# Designing a minibinder for a DUF1223 domain-containing protein

The target is a DUF1223 domain-containing protein from Aurantimonadaceae.

Target sequence: MRHWPKVRASRHALACLTFALGLALPGQVSSGERVKSEITHVLELFTSQGCSSCPPADQLLAKFADQPHVLALSYHVDYWDYIGWRDTFGSDHNSERQRAYARAFANKMVYTPQLVINGLHDMVGSHGEKLDRLMAKSRLPASPVSVSIRRVGDSLHIRASGVITPPGERKPMLVLVNFADSATVEVDRGENAGETLVTTHPVRGWQLMGMVGSAGMEVDMPVSSVTPDGNETYGCAVLLQAVRPDGTPGAILAATQLEIDPD

Starting binder: MSERRWARRGRTIPQVERFREGDLTVFVVDVYEAPDLEAAERLAAAGRPSSTIYIAADGDASFDELFDFLDRLYA

Folding the sequences together gives this model.
């Protein structure tokens, strides 16, 4: 069983409850946790440390990652590693997600930097004015579909509700994404040799949790499943994403983010 | 690809490198785009692309397929 160091801060909160004049005991809140809900935009950047045009897109994503209603994720692809720098977050699994989007968009090609907005629109990830225009025209649905994630002791509790799947359509998929808060990398070789690159919310892994029906879904899983080995701020995101008739990803219907500071 | 289509958004004809890596066809595309065509031409003359795109395709891919793809991205 993993032990989150802020549990002692939770004990301080319990001590405060014992001095409270009321009889109600508020729920224990772990310090150093931040939930981002009411997400209106999910920005998924496909990028590489070996791609000389990717740093401007990485910088653009970082500007949006701090916005309260924006979920921003960086997926490092593996197919540029041969050029001379192996991306420290690159994985074929991230490239597989990009290829799934390429199929959804009826594209034969993948590219970096690619920014996918709300699972529906893609663009060259460095074009800030185009991003502003697309975000103004595209939002996640307000309701009734929702997802939540919270930490309860050593467990993550993930909940999806409000799903209505019309006859003949596929049930949406619940996706868990785990990521680092940020990373700084000094690149020694390849197209970006000599650069110090900062990546925001670099994805460490993602997994499909299952299709969600009208009854909703509740998932309990160990916090340890998303906790990094190092002592660093980390996070996870939950996406509820429509599935196109051919099985490729469609519109993101709801999203949430949980970030946890180290102790 | 028609120069008129690209010039509509203050772009010159892109500069393209094509090569193979294993089973991939790779394109590196330098785009010269600015608020007007004269400014874009100055970028091109200076060798300062406004953006560069790294593109991969499984198997063979033609310049025609590339330019169809670029038309979609820059529409």
């Amino acid at each position: 069983m993993r032990h989150w160091p802020k549990v002692r801060a939770s004990r301080h909160a319990l001590a405060c409850l014992t001095f409270a004049l009321g009889l109600a005991l508020p729920g224990q809140v772990s310090s150093g946790e931040r939930v981002k809900s009411e997400i209106t935009h999910v920005l998924e950047l496909f990028t590489s440390q070996g791609c000389s045009s990717c740093p401007p897109a990485d910088q653009l994503l970082a500007k949006f990652a701090d916005q309260p209603h924006v979920l921003a994720l960086s997926y490092h692809v593996d197919y540029w590693d041969y050029i001379g720098w192996r991306d420290t977050f690159g994985s074929d699994h991230n490239s597989e997600r990009q290829r799934a989007y390429a199929r959804a968009f009826a594209n034969k090609m993948v590219y970096t930097p690619q920014l996918v907005i709300n699972g529906l629109h893609d663009m060259v990830g460095s074009h800030g004015e185009k991003l502003d225009r697309l975000m103004a025209k595209s939002r996640l649905p307000a309701s009734p579909v929702s997802v939540s994630i919270r930490r309860v002791g050593d467990s993550l509790h993930i909940r999806a509700s409000g799903v209505i799947t019309p006859p003949g359509e596929r049930k949406p998929m619940l996706v868990l994404v785990n990521f680092a808060d940020s990373a700084t990398v000094e690149v020694d070789r390849g197209e970006n040799a000599g650069e110090t690159l900062v990546t925001t919310h670099p994805v460490r892994g993602w997994q499909l949790m299952g299709m969600v029906g009208s009854a909703g879904m509740e998932v309990d899983m160990p916090v340890s499943s998303v906790t990094p080995d190092g002592n660093e701020t980390y996070g996870c995101a939950v996406l509820l994403q429509a599935v196109r008739p051919d099985g490729t990803p469609g519109a993101i219907l709801a999203a949430t983010q949980l970030e946890i500071d180290p102790d | 690809m028609s120069e008129r289509r690209w010039a509509r958004r203050g772009r010159t004809i892109p500069q393209v490198e094509r090569f193979r890596e294993g089973d991939l066809t790779v394109f590196v595309v330098d785009v010269y785009e600015a608020p007007d065509l004269e400014a874009a031409e100055r970028l091109a003359a200076a060798g300062r692309p406004s953006s560069t795109i790294y593109i991969a395709a499984d198997g063979d891919a033609s310049f025609d397929e590339l330019f169809d793809f670029l038309d979609r991205l820059y529409a």

All structures and binding effects here are computed predictions, and none is an experimental finding.

## The binder's fourth strand and its neighbours

Is changing binder aspartate 58 to glutamate likely to strengthen binding?

Prediction: No, probably neutral. Neither acid holds a steady contact with the target from this fourth-strand position, and binder Ala57 loses touch with target Met109. The starting design remains the current lead.

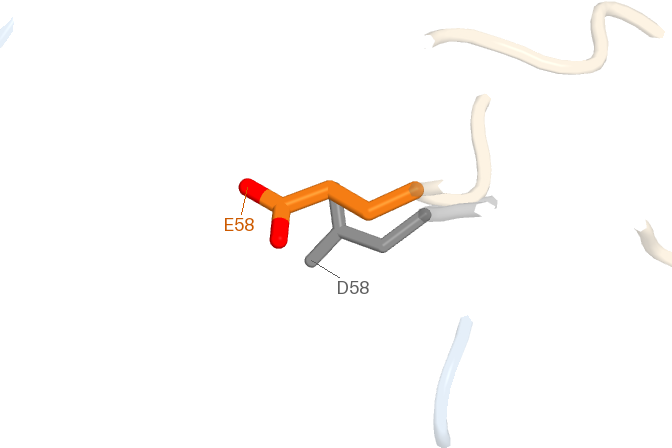
Aspartate 58 to glutamate, with the old side chain gray and the new one orange; target residues, blue in other close-ups, are too distant to appear. Here and below, any dashes link polar atoms that lie close in one sampled model; the text counts only contacts that most of the models share.

Should changing binder glutamate 33 to leucine, isoleucine 53 to leucine and aspartate 60 to glutamate be avoided?

Prediction: Not necessarily; the combination is neutral and is not kept. On the fourth strand, Leu53 still meets target Val124 but leaves Tyr111. Third-strand position 33 loses a glancing contact with target His127, while the loop residue Glu60 gains a backbone hydrogen bond to target Lys108.

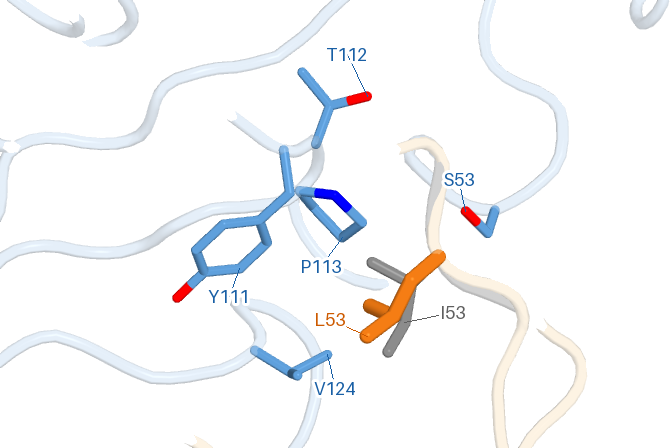
Isoleucine 53 to leucine near target Tyr111 and Val124.

Does changing binder tyrosine 54 to histidine make a better binder than the current lead?

Prediction: Yes, and this mutant becomes the lead. Both fourth-strand residues rest against target Cys51 and Trp80 and pair backbones with Thr112. Tyrosine hydrogen-bonds to target Ser52, whereas histidine bonds to Ser53 and Glu191. Its compact ring, with two nitrogens able to hydrogen-bond, probably fits these polar loops better.

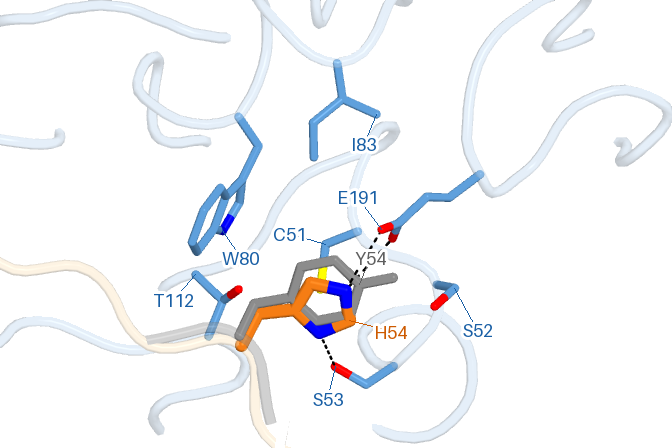
Tyrosine 54 to histidine among target Ser52, Ser53, Trp80 and Glu191.

Is changing binder glutamate 21 to arginine, serine 51 to arginine and isoleucine 55 to valine likely to strengthen binding?

Prediction: No, it probably weakens it, so the lead stands. Second-strand Arg21 stays against target Tyr82. On the fourth strand, Arg51 reaches target Val124 and His127, where serine only grazed Ser126, and the smaller Val55 keeps target Met109 and Tyr111. Binder His54 slips off target Ser52. No single change can be blamed.

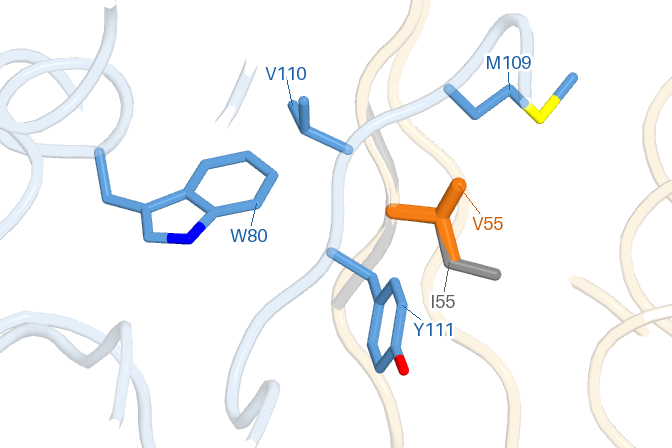
Isoleucine 55 to valine beside target Met109 and Tyr111.

Should changing binder histidine 54 to valine be avoided?

Prediction: Yes, binding drops sharply, and histidine stays. Valine keeps target Trp80 and the backbone pairing with Thr112, but loses Cys51, Ser52, Ser53 and Glu191. A short hydrocarbon side chain cannot replace histidine's hydrogen bonds, which probably explains the drop.

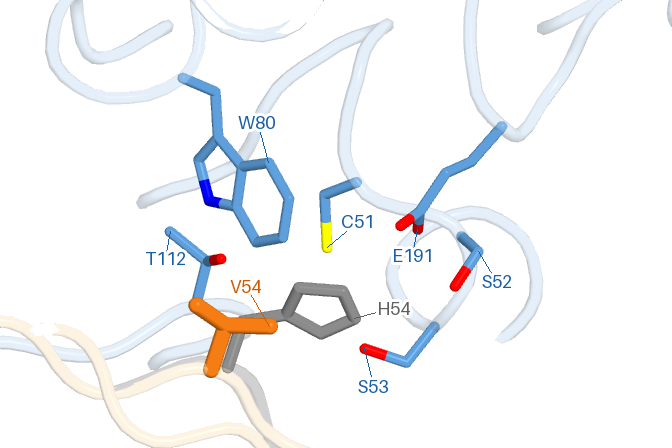
Histidine 54 to valine near target Ser53, Trp80 and Glu191.

## The binder's second helix and second strand

Does changing binder phenylalanine 69 to tyrosine give a better binder than the current lead?

Prediction: No, a far poorer one, which is set aside. Either ring on the second helix lies against target Asn107, Met109 and Tyr111. Elsewhere, binder His54 loses target Cys51 and Ser52. The added hydroxyl may disturb how the binder sits, though the local contacts show no cause.

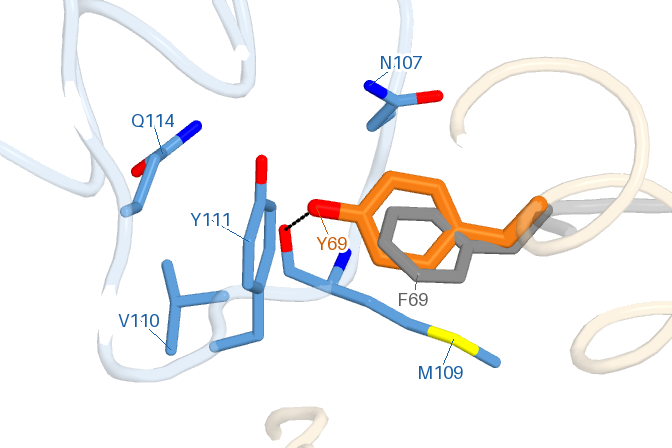
Phenylalanine 69 to tyrosine beside target Asn107, Met109 and Tyr111.

Is changing only binder glutamate 21 to arginine likely to strengthen binding?

Prediction: Yes, likely, and this mutant takes the lead. Arginine keeps target Tyr82 and extends to Ile83, while binder Thr52 and the Ile53 backbone gain hydrogen bonds to target Ser53. Arginine's length and positive charge may suit this aromatic edge. The earlier triple mutant's trouble therefore probably involves position 51 or 55.

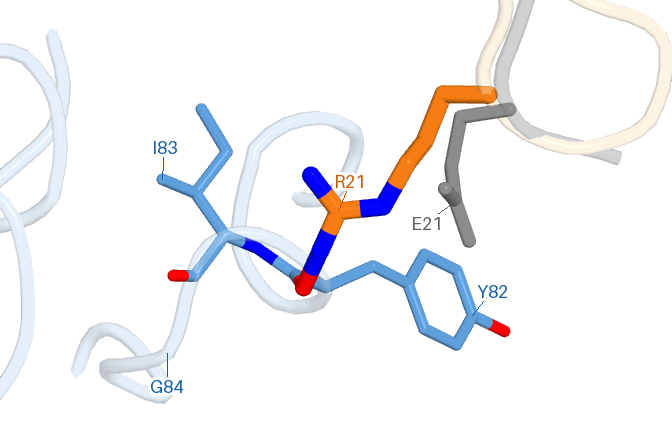
Glutamate 21 to arginine near target Tyr82 and Ile83.

## Around target Tyr111 and Val124

Should changing only binder isoleucine 53 to leucine be avoided?

Prediction: Not necessarily; it is neutral, leaving the lead as it is. Leucine preserves the contact with target Tyr111 and the backbone hydrogen bond to Ser53, and adds Val124. Binder Arg21 loses target Ile83. The two hydrophobic isomers seem interchangeable here.

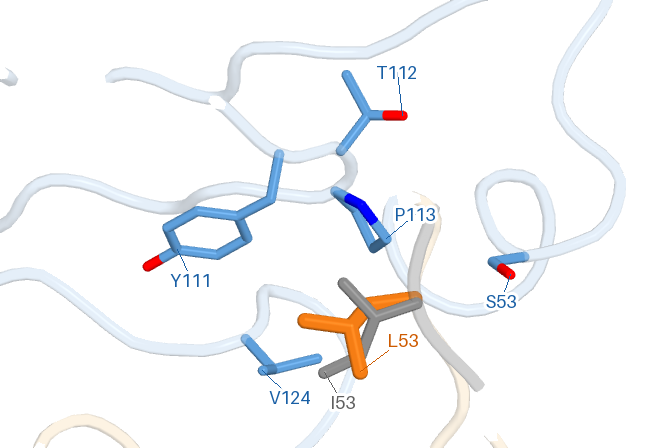
Isoleucine 53 to leucine between target Tyr111 and Val124.

Does changing binder serine 51 to leucine, isoleucine 53 to leucine and tyrosine 74 to phenylalanine improve on the current lead?

Prediction: No, this is a much poorer binder and is dropped. Both leucines touch target Val124, as second-helix position 74 does with either ring. Position 53 loses target Tyr111, and both it and binder His54 lose their hydrogen bonds to target Ser53. Since Leu53 alone is neutral, suspicion falls on the other changes or the combination.

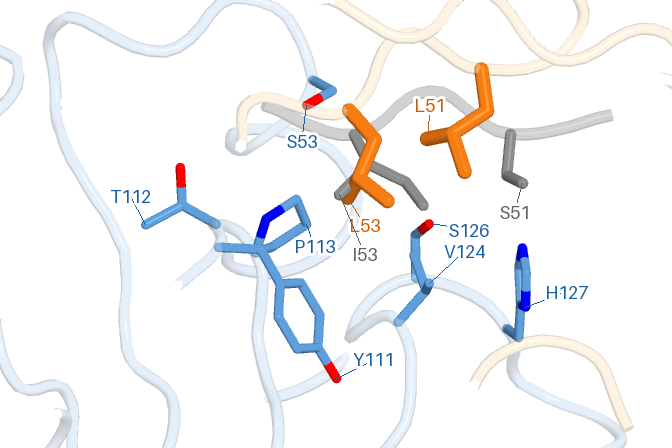
Isoleucine 53 to leucine and serine 51 to leucine near target Tyr111, Val124 and His127.

Is changing binder isoleucine 53 to valine likely to strengthen binding?

Prediction: No, probably neutral, so isoleucine stays. Valine retains both target Tyr111 and the backbone hydrogen bond to Ser53. A smaller hydrophobic side chain appears sufficient.

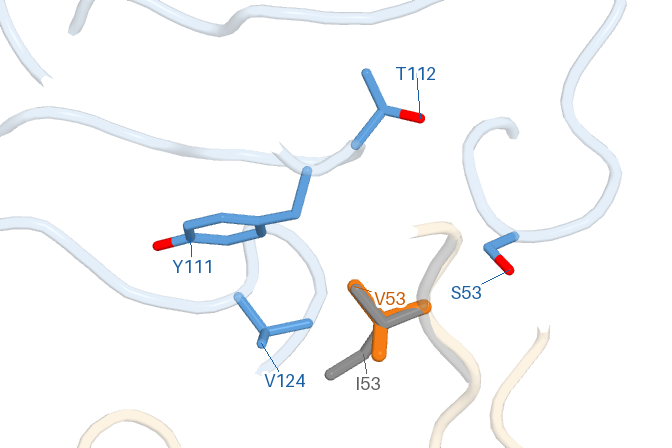
Isoleucine 53 to valine near target Ser53 and Tyr111.

Should changing binder isoleucine 53 to lysine be avoided?

Prediction: Yes, binding falls steeply, and the lead is unchanged. Lysine makes no lasting target contact, giving up both Tyr111 and the backbone bond to Ser53. Its charge is probably unwelcome on the hydrophobic surface of target Tyr111 and Val124.

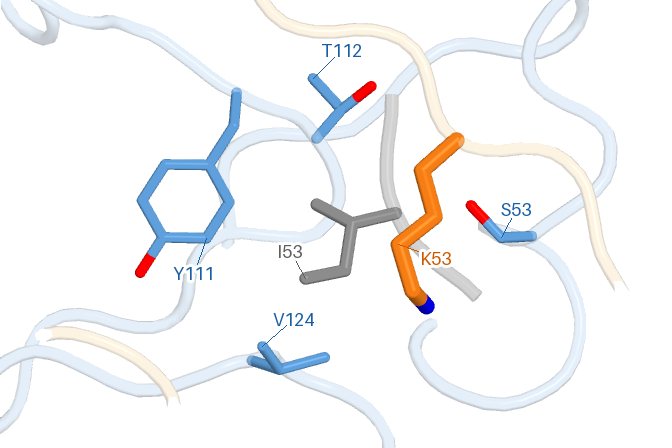
Isoleucine 53 to lysine near target Tyr111 and Val124.

Is the mutant changing binder serine 51 to leucine, isoleucine 53 to leucine and alanine 56 to leucine better than the current lead?

Prediction: No, it binds far more poorly and is not kept. Leu51 and Leu53 again gather on target Val124, with position 53 losing Tyr111 and Ser53. Further along the strand, Leu56 keeps target Tyr79 and adds packing against Val110 but loses Trp80. Both mutants carrying Leu51 show the same shift at position 53, so Leu51 may displace the strand.

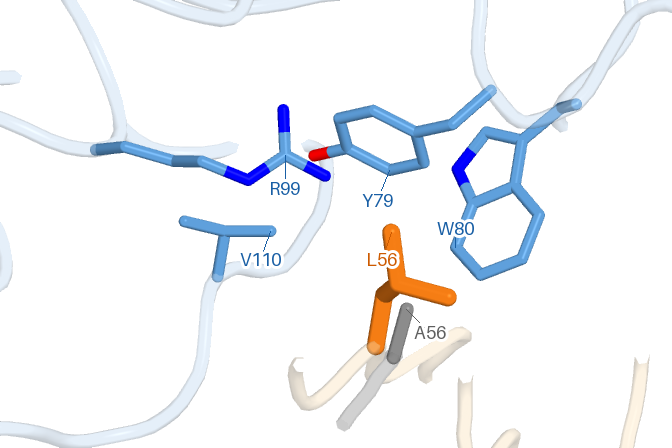
Alanine 56 to leucine among target Tyr79, Trp80 and Val110.

With Arg21 now present, is changing binder phenylalanine 69 to tyrosine likely to strengthen binding?

Prediction: No, it probably weakens it, and phenylalanine stays. Tyrosine keeps the same neighbours and adds a hydrogen bond to target Asn107, but binder Ile53 loses target Tyr111 and Ser53. The new bond apparently fails to offset disruption along the strand.

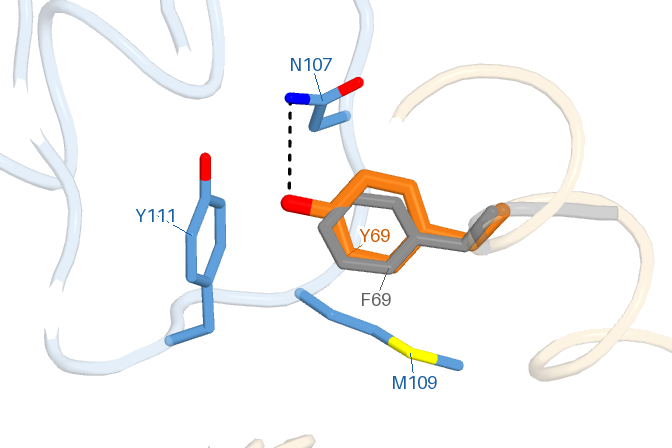
Phenylalanine 69 to tyrosine against target Asn107, Met109 and Tyr111.

Should changing binder leucine 24 to methionine, isoleucine 53 to arginine and arginine 72 to leucine be avoided?

Prediction: Yes, binding drops heavily, and the mutant is discarded. Its placement on the target is too uncertain to read contacts from. In the lead, third-strand Leu24 only brushes target Tyr79, while second-helix Arg72 forms a hydrogen bond to target Asn107 and a salt bridge with Asp122. Removing that bridge and putting a charge at 53 are both plausible causes.

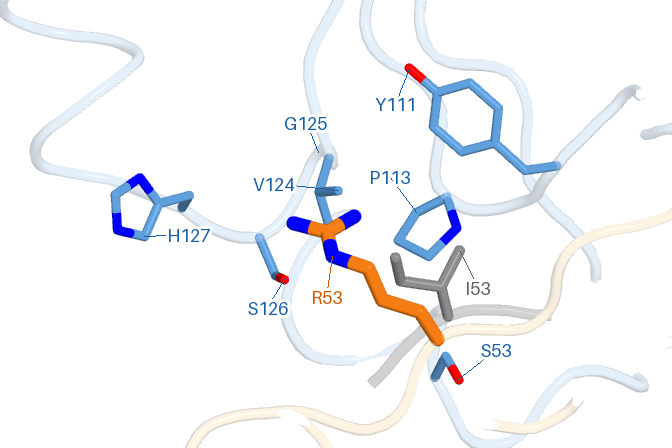
Isoleucine 53 to arginine, laid onto the earlier design's pose, near target Tyr111 and Val124.

## Around target Trp80

Does changing binder histidine 54 back to tyrosine make a better binder than the current lead?

Prediction: No, a far poorer one, so histidine remains. Tyrosine keeps target Cys51, Trp80 and Thr112 and even hydrogen-bonds to Glu191, but it bonds to Ser52 instead of Ser53. Binder Ile53 also loses its backbone bond to target Ser53. Reaching Glu191 thus seems insufficient without histidine's fit against Ser53.

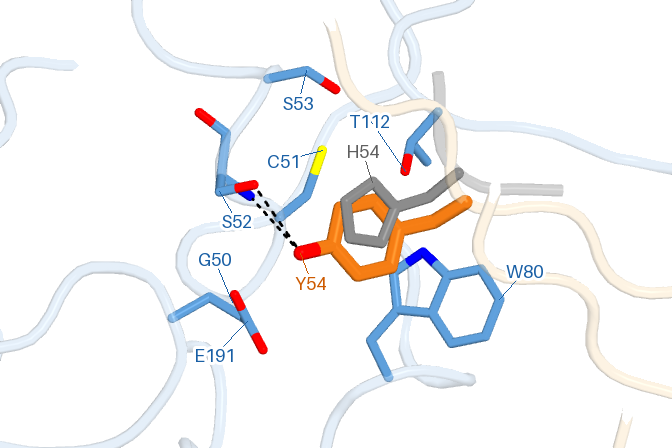
Histidine 54 to tyrosine among target Ser52, Ser53, Trp80 and Glu191.

Is changing binder aspartate 30 to alanine, isoleucine 53 to leucine and alanine 56 to leucine likely to strengthen binding?

Prediction: Yes, likely, and this mutant becomes the lead. Leu56 adds packing against target Val110 while keeping Tyr79 and Trp80, and Leu53 holds target Tyr111 and Ser53. Binder Arg21 trades target Ile83 for a hydrogen bond to the Tyr79 backbone. Third-strand position 30 has no stable target contact before or after. Fuller hydrophobic packing at 56 may help, but that change is never tested alone.

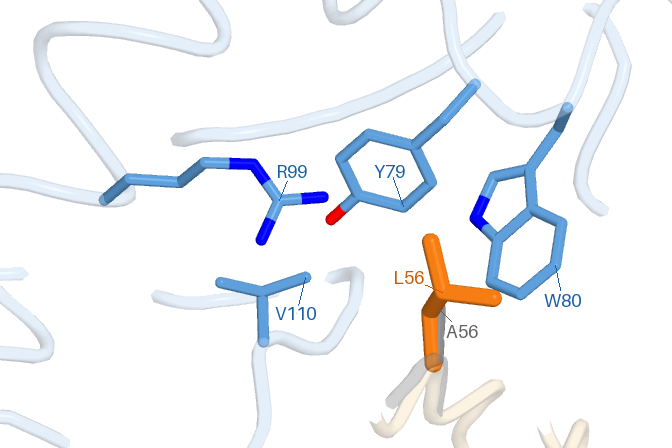
Alanine 56 to leucine beside target Tyr79, Trp80 and Val110.

## What this target wants from a binder

The best design overall carries Arg21, Ala30, Leu53, His54 and Leu56. Its interface is modelled with confidence, and it is predicted to bind far better than the starting design.

Final binder: MSERRWARRGRTIPQVERFRRGDLTVFVVAVYEAPDLEAAERLAAAGRPSSTLHILADGDASFDELFDFLDRLYA

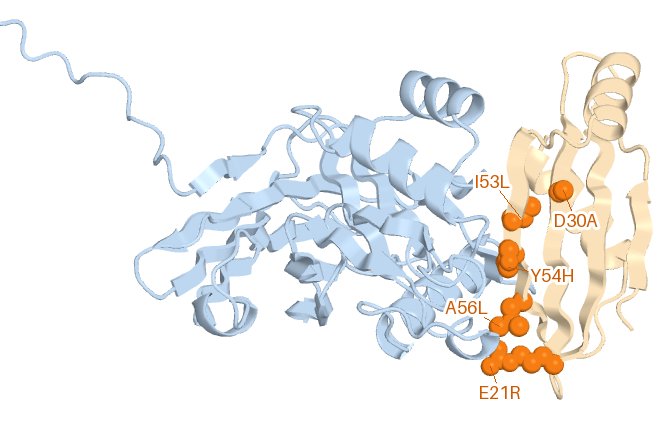
The final complex, with the target pale blue, the binder pale orange and side chains that differ from the start as orange spheres.

The predictions favor a binder strand that pairs its backbone with target Val110 and Thr112. On that strand, they favor histidine at 54, bonded to target Ser53 and Glu191, and isoleucine, leucine or valine at 53 against target Tyr111. Binder Ile55 covers target Met109 and Tyr111, while leucine at 56 can fit against target Tyr79, Trp80 and Val110.

Beyond the strand, they favor arginine at 21 beside target Tyr82 and phenylalanine at 69 against target Met109 and Tyr111. The best design also retains binder Arg72 opposite target Asp122, and binder Leu73 and Tyr74 against target Tyr111 and Val124, respectively.

The predictions disfavor valine or tyrosine at 54, a positive charge at 53 and tyrosine at 69. Bulky replacements for binder Ser51 also look risky, although they appear only alongside other changes.